# A nanobody on the helices of FlhG

Let's begin with the surface our binder covers. It is a helical patch on the flagellar biosynthesis protein FlhG, where nonpolar side chains, including methionine, valine and phenylalanine, lie among charged lysine, glutamate and arginine. Our binder is a nanobody of 116 residues, which meets this patch with its three CDR loops and a little of its framework.

Here is the target sequence: MKTNIPRIVAVSSGKGGVGKTNFVVNIALVFRSMQKRVLLMDADIGLSNIDIMFGVAPKYNIKHLLSGEKSIKDIIVKTSEGIDIIPASSGIRELTQLSYGQKMKIIEELENIDKNYDIFLIDTGAGISDNVTFFCSAAHDTIVIVTPEPTSIADAYALIKVLYKEYGEQNFRIVVNSVRNHKEAKETFKKLSMVTERFLGISIDWLGELPYDEKIKEAVISQKPYITLYPTSEFSKKLAEIAKQFLKIEVDLLKGGMQFFLKKALNK

And here is the starting nanobody: QLQLVESGGGLVQAGGSMRLSCAASGSIRGDIMGWHRQAPGKQRELVAAILDDFTIYDDSVKGRFTISRDNTKNTVYLQMNSLKVEDTAVYYCARTTTGGSYRTYWGQGTQVTVSS

In silico complex, binder last:
Amino acid sequence: MKTNIPRIVAVSSGKGGVGKTNFVVNIALVFRSMQKRVLLMDADIGLSNIDIMFGVAPKYNIKHLLSGEKSIKDIIVKTSEGIDIIPASSGIRELTQLSYGQKMKIIEELENIDKNYDIFLIDTGAGISDNVTFFCSAAHDTIVIVTPEPTSIADAYALIKVLYKEYGEQNFRIVVNSVRNHKEAKETFKKLSMVTERFLGISIDWLGELPYDEKIKEAVISQKPYITLYPTSEFSKKLAEIAKQFLKIEVDLLKGGMQFFLKKALNK
Amino acid sequence: QLQLVESGGGLVQAGGSMRLSCAASGSIRGDIMGWHRQAPGKQRELVAAILDDFTIYDDSVKGRFTISRDNTKNTVYLQMNSLKVEDTAVYYCARTTTGGSYRTYWGQGTQVTVSS
């Protein structure tokens, strides 16, 4: 099976409040500015704000997909920025844990997407849940957002441990967010890398760092993507560097295709 | 060479608490300090580790055990609460150096026995 298989990327974190959704929204726009066709799935099913950040009001969302009421094509929303979105339903707690049948439905519908995408970004929920691990294990790579806060590092380790030990995932890309300087970013990565090497026997990959920036809160309040408001900031320049580095990473996208990876994730 | 001396082990009733200490002969700053345990007939397993102020725990002890350290005393502690019979083991302090290749130094171990 050919051909234009998108690179499937899960973005996750060990805990909430680390800037994951802001990263996902803005890196999608950076990829788009690099002429990549981007599909963004909002898989933080209970508490997502991606549709708000793009100023869209979806008529249908993942709930309608899971019920069989609508197909994937019916729920995909196009944004004025050129990003296609699979929206989640906000505030519905019963969808935070997908049944086996619901996971099968998602796999079937994703296999039937006929529009060509270069990058398929999945914004997972925070923490370690069945949904988070399912989406991370289905992806070609997992980007883990971490901050210098010790609890963020500990929870990132716990997530990596579960994904490696229980799902066989080995491709972890680390972004250190909210740093004061490069030294703090590197020390945070080193701490996580040392414990993953010592206790799991695996290597994790440095993808990049993002500085603390008070204007991120202003962007969230304004319901506009940060990079739209502050395209030349240090944060935006570093985000572009992360996007460039990510695109240089070679993964074996041709083996098995999307259905191979998704079926592997479903089998645990 | 750095020496590690555990203390604080012994017999305790289920539901009780116990605090283990591990005194190092030199600075532990910047190294991974940890507690491992080995029950009879089983492999040695990680219980908890600390690097600077960040900690990790085995799932079986999370919420019941707390690892901490005092760099001025070069000492690492394991506070064990709500002890279970399954926690019975020899507990070993470990130091893993962080420069270049890993090198792990082990204490002699201290017995913890939890009676029902």
């Amino acid at each position: 099976m050919k051909t234009n298989i998108p690179r499937i990327v899960a973005v996750s974190s060990g805990k909430g409040g680390v800037g994951k959704t802001n990263f996902v929204v803005n890196i999608a726009l950076v990829f788009r500015s690099m002429q990549k066709r981007v599909l963004l799935m909002d898989a933080d099913i209970g508490l997502s704000n991606i549709d708000i950040m793009f100023g869209v009001a979806p008529k249908y969302n993942i709930k309608h997909l899971l019920s069989g009421e609508k197909s994937i094509k019916d729920i995909i929303v196009k944004t004025s920025e050129g990003i296609d979105i699979i929206p989640a339903s906000s505030g519905i707690r019963e969808l935070t844990q997908l049944s086996y049948g619901q996971k099968m439905k998602i796999i079937e519908e994703l296999e039937n997407i006929d529009k060509n995408y270069d990058i398929f970004l999945i914004d997972t929920g925070a923490g370690i849940s069945d949904n988070v691990t399912f989406f991370c294990s289905a992806a070609h790579d997992t980007i883990v957002i971490v901050t210098p806060e010790p609890t963020s590092i500990a929870d990132a380790y716990a997530l990596i441990k579960v994904l490696y030990k229980e799902y066989g995932e080995q491709n972890f890309r680390i972004v250190v967010n909210s740093v004061r300087n490069h030294k703090e970013a590197k020390e945070t990565f080193k701490k996580l890398s040392m414990v993953t090497e010592r206790f799991l026997g695996i290597s994790i990959d440095w993808l990049g760092e993002l500085p603390y920036d008070e204007k991120i809160k202003e962007a969230v309040i304004s319901q506009k993507p940060y990079i739209t408001l502050y395209p030349t900031s240090e944060f935006s320049k570093k985000l572009a560097e992360i996007a460039k580095q990510f695109l240089k990473i070679e993964v074996d996208l041709l083996k098995g295709g999307m259905q191979f990876f998704l079926k592997k994730a479903l089998n645990k | 060479q750095l020496q590690l001396v555990e203390s604080g082990g012994g017999l305790v009733q289920a539901g009780g608490s116990m605090r283990l200490s591990c005194a190092a002969s030199g600075s532990i700053r910047g190294d991974i300090m940890g507690w491992h345990r080995q029950a009879p007939g089983k492999q040695r397993e990680l219980v908890a580790a600390i690097l600077d102020d960040f900690t990790i725990y085995d799932d079986s002890v999370k919420g019941r055990f707390t690892i901490s350290r005092d760099n001025t005393k070069n000492t690492v502690y394991l506070q064990m609460n709500s002890l279970k019979v399954e926690d019975t083991a020899v507990y070993y302090c470990a130091r893993t150096t962080t420069g270049g290749s890993y090198r792990t130094y082990w204490g002699q171990g201290t017995q913890v026995t939890v009676s029902s």

We number residues sequentially along each chain, with no antibody numbering scheme, and every mutation is in the nanobody. Each variant is made from the best design so far, which I call the working design, and is compared with it. All the structures and binding outcomes are computational estimates, and none has been measured.

## A49→W

We start in CDR2, where the small A49 rests against the target's F199, and we replace it with tryptophan. The variant is strongly disfavored by the calculation, and no reliable binding pose emerges. My inference is that a space suited to a methyl group cannot take an indole ring. We keep alanine.

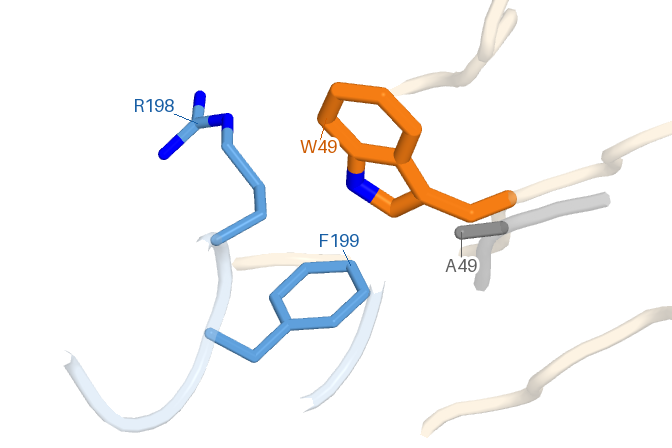
A49→W near the target's R198 and F199, with the old side chain in gray, the new one in orange and target residues in blue. Dashes in these pictures mark polar contacts in a single prediction; the text goes by what most predictions agree on, which may be fewer bonds.

## I32→D and F54→Y

Now take two mutations together. In CDR1, I32 touches the target's M194, R198 and F199, and it becomes aspartate. In CDR2, F54 sits among the target's P150, I153, A154, K191 and V195, and it becomes tyrosine.

The calculation heavily disfavors the pair and cannot place the nanobody with confidence. Both mutations bring polar groups into largely nonpolar surroundings, so either could be responsible. Neither is carried forward.

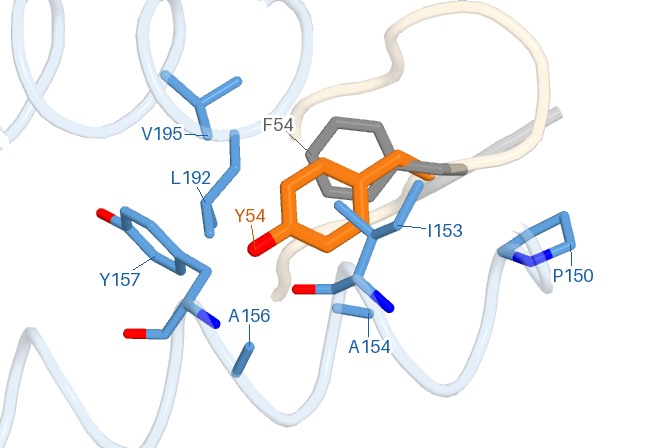
F54→Y, with the variant laid onto the earlier design's pose, among target residues including I153, A154, Y157 and V195.

## F54→A

Suppose we trim F54 to alanine, removing the ring that reaches the target's P150, I153, A154, K191 and V195. This variant is disfavored by a wide margin. There is no dependable pose to inspect, but a methyl group probably leaves much of that pocket empty. Phenylalanine stays.

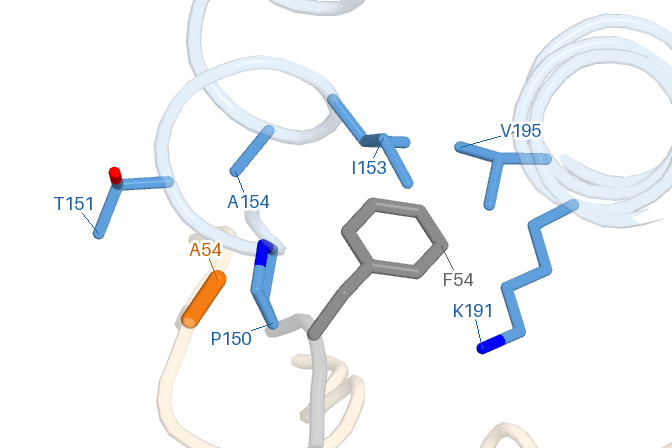
F54→A, with the target's P150, I153, A154, K191 and V195 around it.

## T55→F and T98→I

Here two threonines become hydrophobic. T55 in CDR2, which only grazes the target's A154, becomes phenylalanine, and T98 in CDR3, which lies against the target's M194, becomes isoleucine.

Together they are strongly disfavored by the calculation, and the pose is uncertain. The added bulk may crowd the interface or distort a loop, though we cannot say which mutation matters. We stay with the starting design.

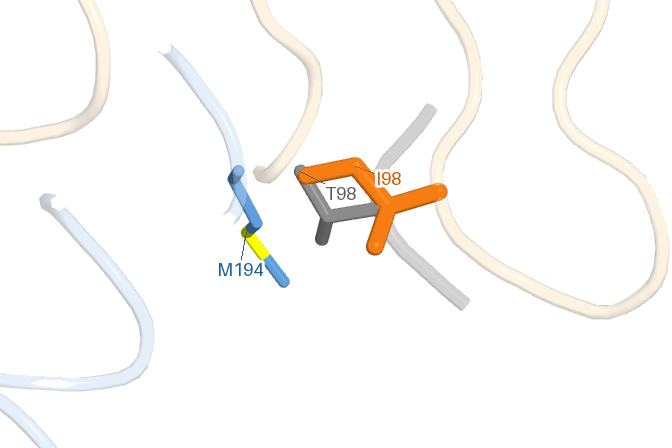
T98→I beside the target's M194.

## I32→L

Back in CDR1, we change I32, which contacts the target's M194, R198 and F199, to its isomer leucine. The calculation favors this variant.

Leucine keeps those partners and also reaches the target's V195, while the nanobody's T96 gains a contact with the target's M194. Moving the branch one carbon outward seems to fit the same nonpolar volume more closely to the helix. L32 enters the working design.

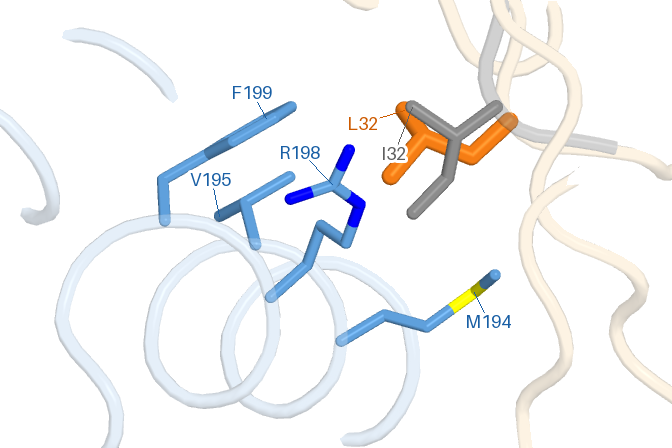
I32→L with the target's M194, V195, R198 and F199.

## F54→E

In this working design, F54 touches the target's I153, A154, K191 and V195. What happens with glutamate there? The variant is sharply disfavored, and the model offers no trustworthy pose. You might imagine glutamate pairing with that lysine, but the cost of burying a charge among nonpolar neighbors probably outweighs any such attraction. We discard it.

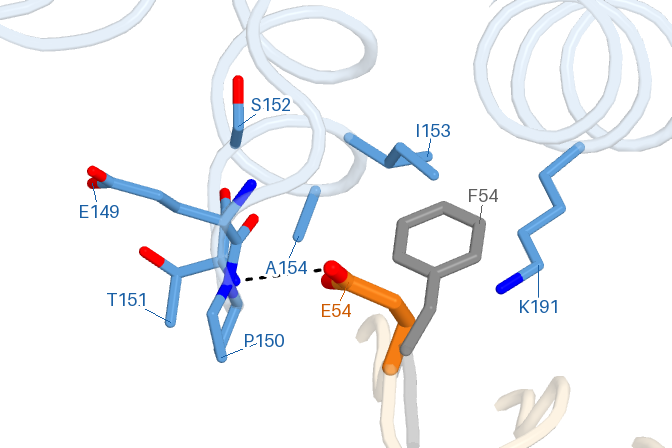
F54→E among target residues including E149, P150, I153, A154 and K191.

## T98→L

Next, T98 in CDR3, which leans on the target's M194, becomes leucine. This mutation is disfavored by the calculation.

Leucine still touches that methionine and finds no new partner, while the nanobody's D52 loses its contact with the target's K191. Perhaps the larger side chain shifts how the nanobody sits, although the contacts give no firm explanation. Threonine remains.

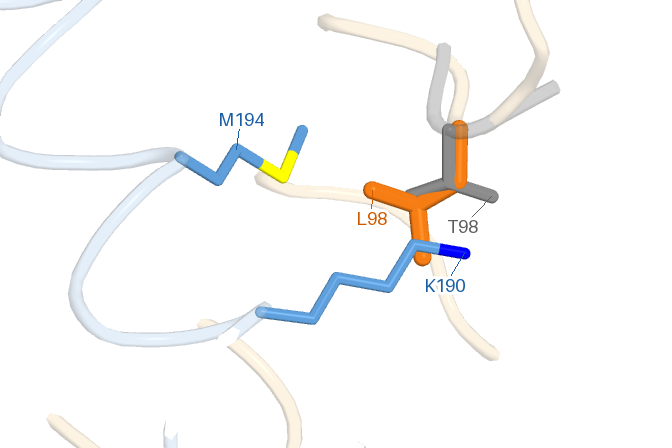
T98→L near the target's K190 and M194.

## F54→Y

This time tyrosine comes alone, adding a hydroxyl to the F54 ring that lies against the target's I153, A154, K191 and V195. The calculation strongly disfavors it and settles on no reliable pose.

So this mutation is damaging even without aspartate at position 32, whose own effect remains unknown. The hydroxyl likely lacks either room or a hydrogen-bond partner. The working design is unchanged.

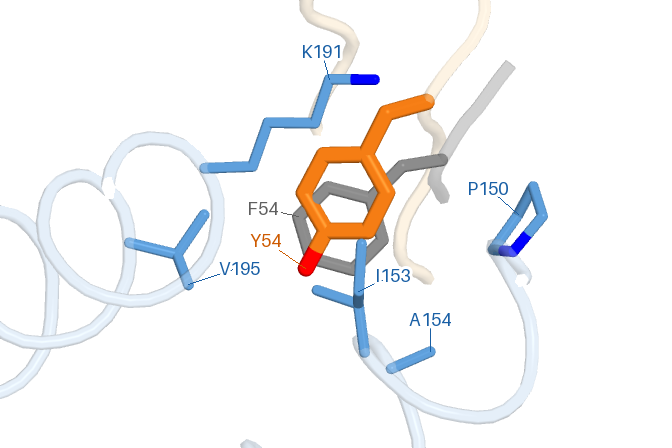
F54→Y with the target's P150, I153, A154, K191 and V195.

## Y102→R

Further along CDR3, Y102 currently contacts the target's M194 and E197, and we make it arginine. The variant is favored by the calculation.

Arginine keeps the methionine contact and forms a salt bridge with the target's E197, although the nanobody's T96 no longer touches the target's M194. The new charge pair is the likely benefit. The working design now carries L32 and R102.

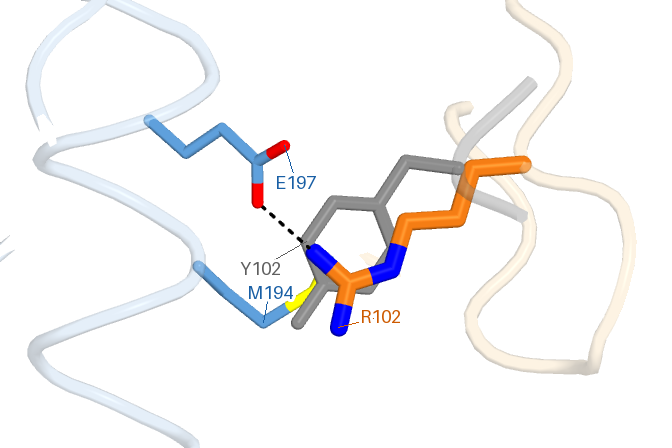
Y102→R next to the target's M194 and E197.

## L51→V

L51 in CDR2 spans the target's K191 and M194, and we shorten it by one carbon to valine. The calculation disfavors the change.

Valine reaches only the lysine, and the nanobody's R102 also loses touch with the methionine. Leucine's length appears to help cover that nonpolar side chain, so we retain it.

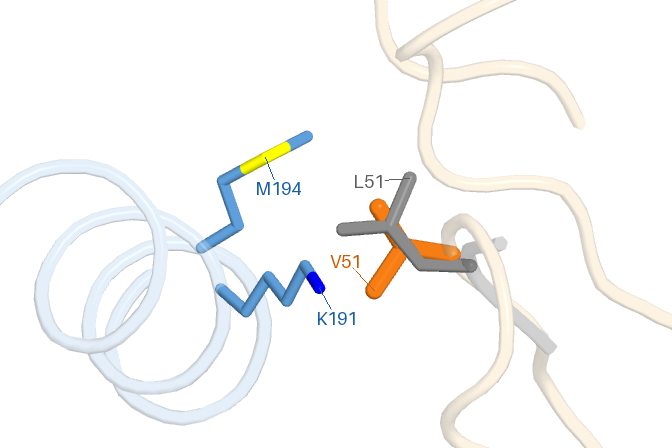
L51→V beside the target's K191 and M194.

## F54→I

Now we give isoleucine the place of F54, against the target's I153, A154, K191 and V195. The calculation has essentially no preference between the two.

On the target, isoleucine gains P150, loses V195 and keeps the other partners. Elsewhere, the nanobody's D52 and I56 lose contact with the target's K191 and F199, respectively. This suggests that the pocket needs nonpolar bulk but can do without an aromatic ring. With no clear gain, the working design keeps F54.

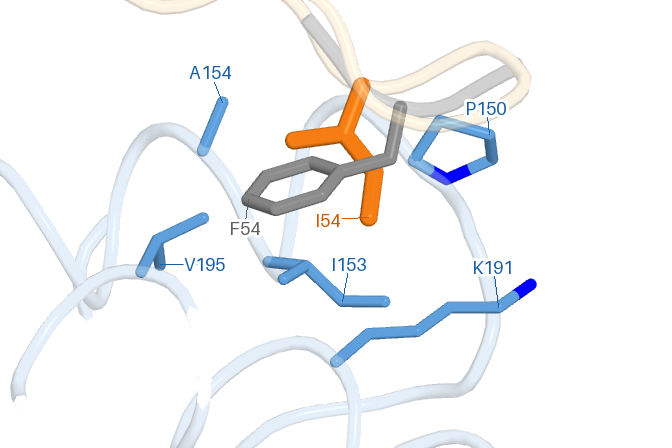
F54→I amid the target's P150, I153, A154, K191 and V195.

## T96→Y

T96 in CDR3 lies against the target's R198 and hydrogen-bonds to it. We substitute tyrosine, and the result is favored by the calculation.

The original hydrogen bond goes, but tyrosine contacts both R198 and F199 on the target, and the nanobody's T97 gains a backbone hydrogen bond with that arginine. The broader coverage plausibly outweighs what is lost elsewhere, as the nanobody's D52 and R102 part from the target's K191 and M194, respectively. Y96 joins L32 and R102.

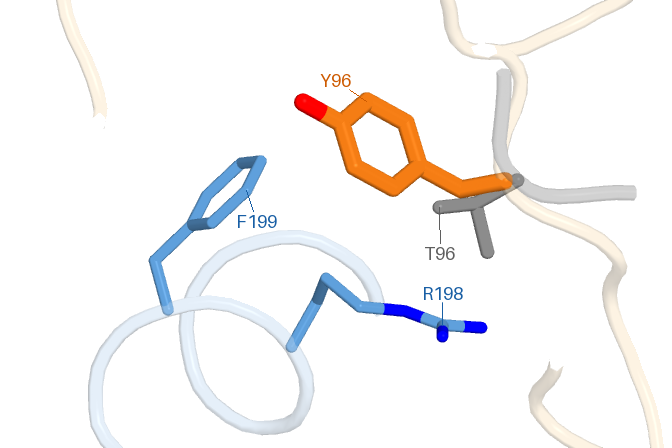
T96→Y with the target's R198 and F199.

## F54→L and R102→Y

In this variant F54, still touching the target's I153, A154, K191 and V195, becomes leucine. Meanwhile R102, which has a salt bridge to the target's E197 and a backbone hydrogen bond with its R198, returns to tyrosine. The calculation favors the combination.

Leucine keeps the same pocket partners. Tyrosine gives up the salt bridge, retains the backbone hydrogen bond and rests against the target's R198, while the nanobody's D52 regains the target's K191. Leucine may fit the pocket more comfortably, or tyrosine may suit the loop now that Y96 is present; we cannot separate the two. Both are carried forward.

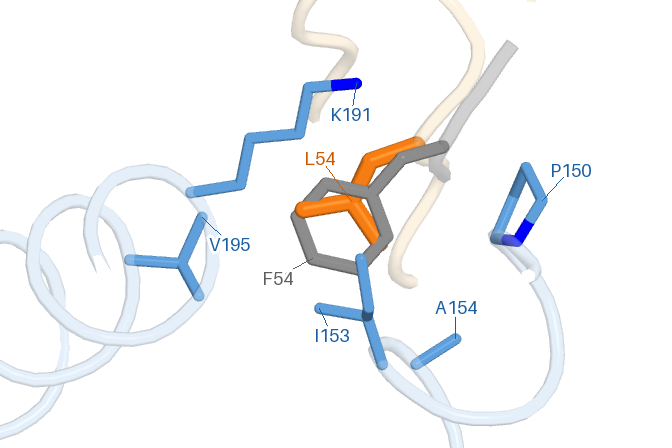
F54→L surrounded by the target's P150, I153, A154, K191 and V195.

## D53→W

D53 in CDR2 touches the target's P150 and forms a salt bridge with its K191. We put tryptophan there. By a large margin, the variant is disfavored.

For all its size, tryptophan only brushes those two residues. The nanobody's D52 takes up a salt bridge with the lysine, but this apparently cannot make up for the lost fit and charge at position 53. We keep aspartate.

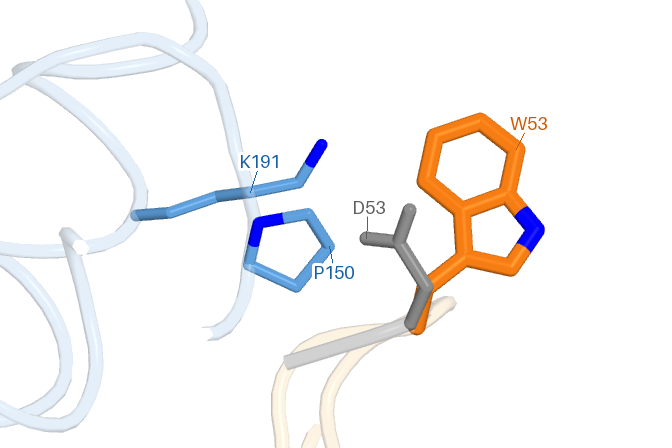
D53→W near the target's P150 and K191.

## I32→L, F54→L and T96→Y together

The best design overall differs from the start by these three mutations, with position 102 back at its original tyrosine. It is strongly favored by the calculation over the starting nanobody, and its interface is predicted with confidence.

Here is its sequence: QLQLVESGGGLVQAGGSMRLSCAASGSIRGDLMGWHRQAPGKQRELVAAILDDLTIYDDSVKGRFTISRDNTKNTVYLQMNSLKVEDTAVYYCARYTTGGSYRTYWGQGTQVTVSS

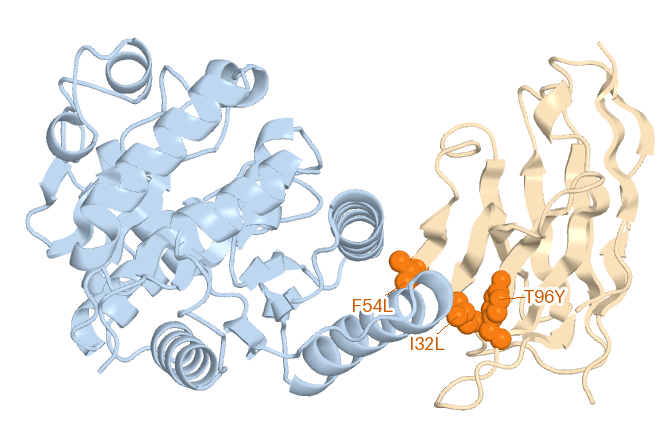
The whole final complex, with the target in pale blue, the nanobody in pale orange and the side chains that differ from the start as orange spheres.

So what does FlhG want from a binder? The predictions favor close nonpolar coverage of two neighboring areas. The pocket formed by the target's I153, A154, K191 and V195 takes a substantial hydrophobic side chain at nanobody position 54: leucine in our best design, with phenylalanine and isoleucine also accommodated. Over the target's R198 and F199, the preference is for leucine at nanobody position 32 and tyrosine at 96, while the nanobody's L46, I56 and small A49 also gather around that phenylalanine.

Nearby, the predictions favor leucine at position 51, long enough to reach the target's M194, and aspartate at 53, paired with its K191. Position 102 can use arginine toward the target's E197 or tyrosine against its R198, and the choice may depend on the neighbors.

As for what to avoid, the predictions argue against a tiny, charged or hydroxyl-bearing residue at 54, shortening at 51, tryptophan at 49 or 53, and leucine at 98. On this surface, added hydrophobic bulk is expected to help binding only where its shape fits.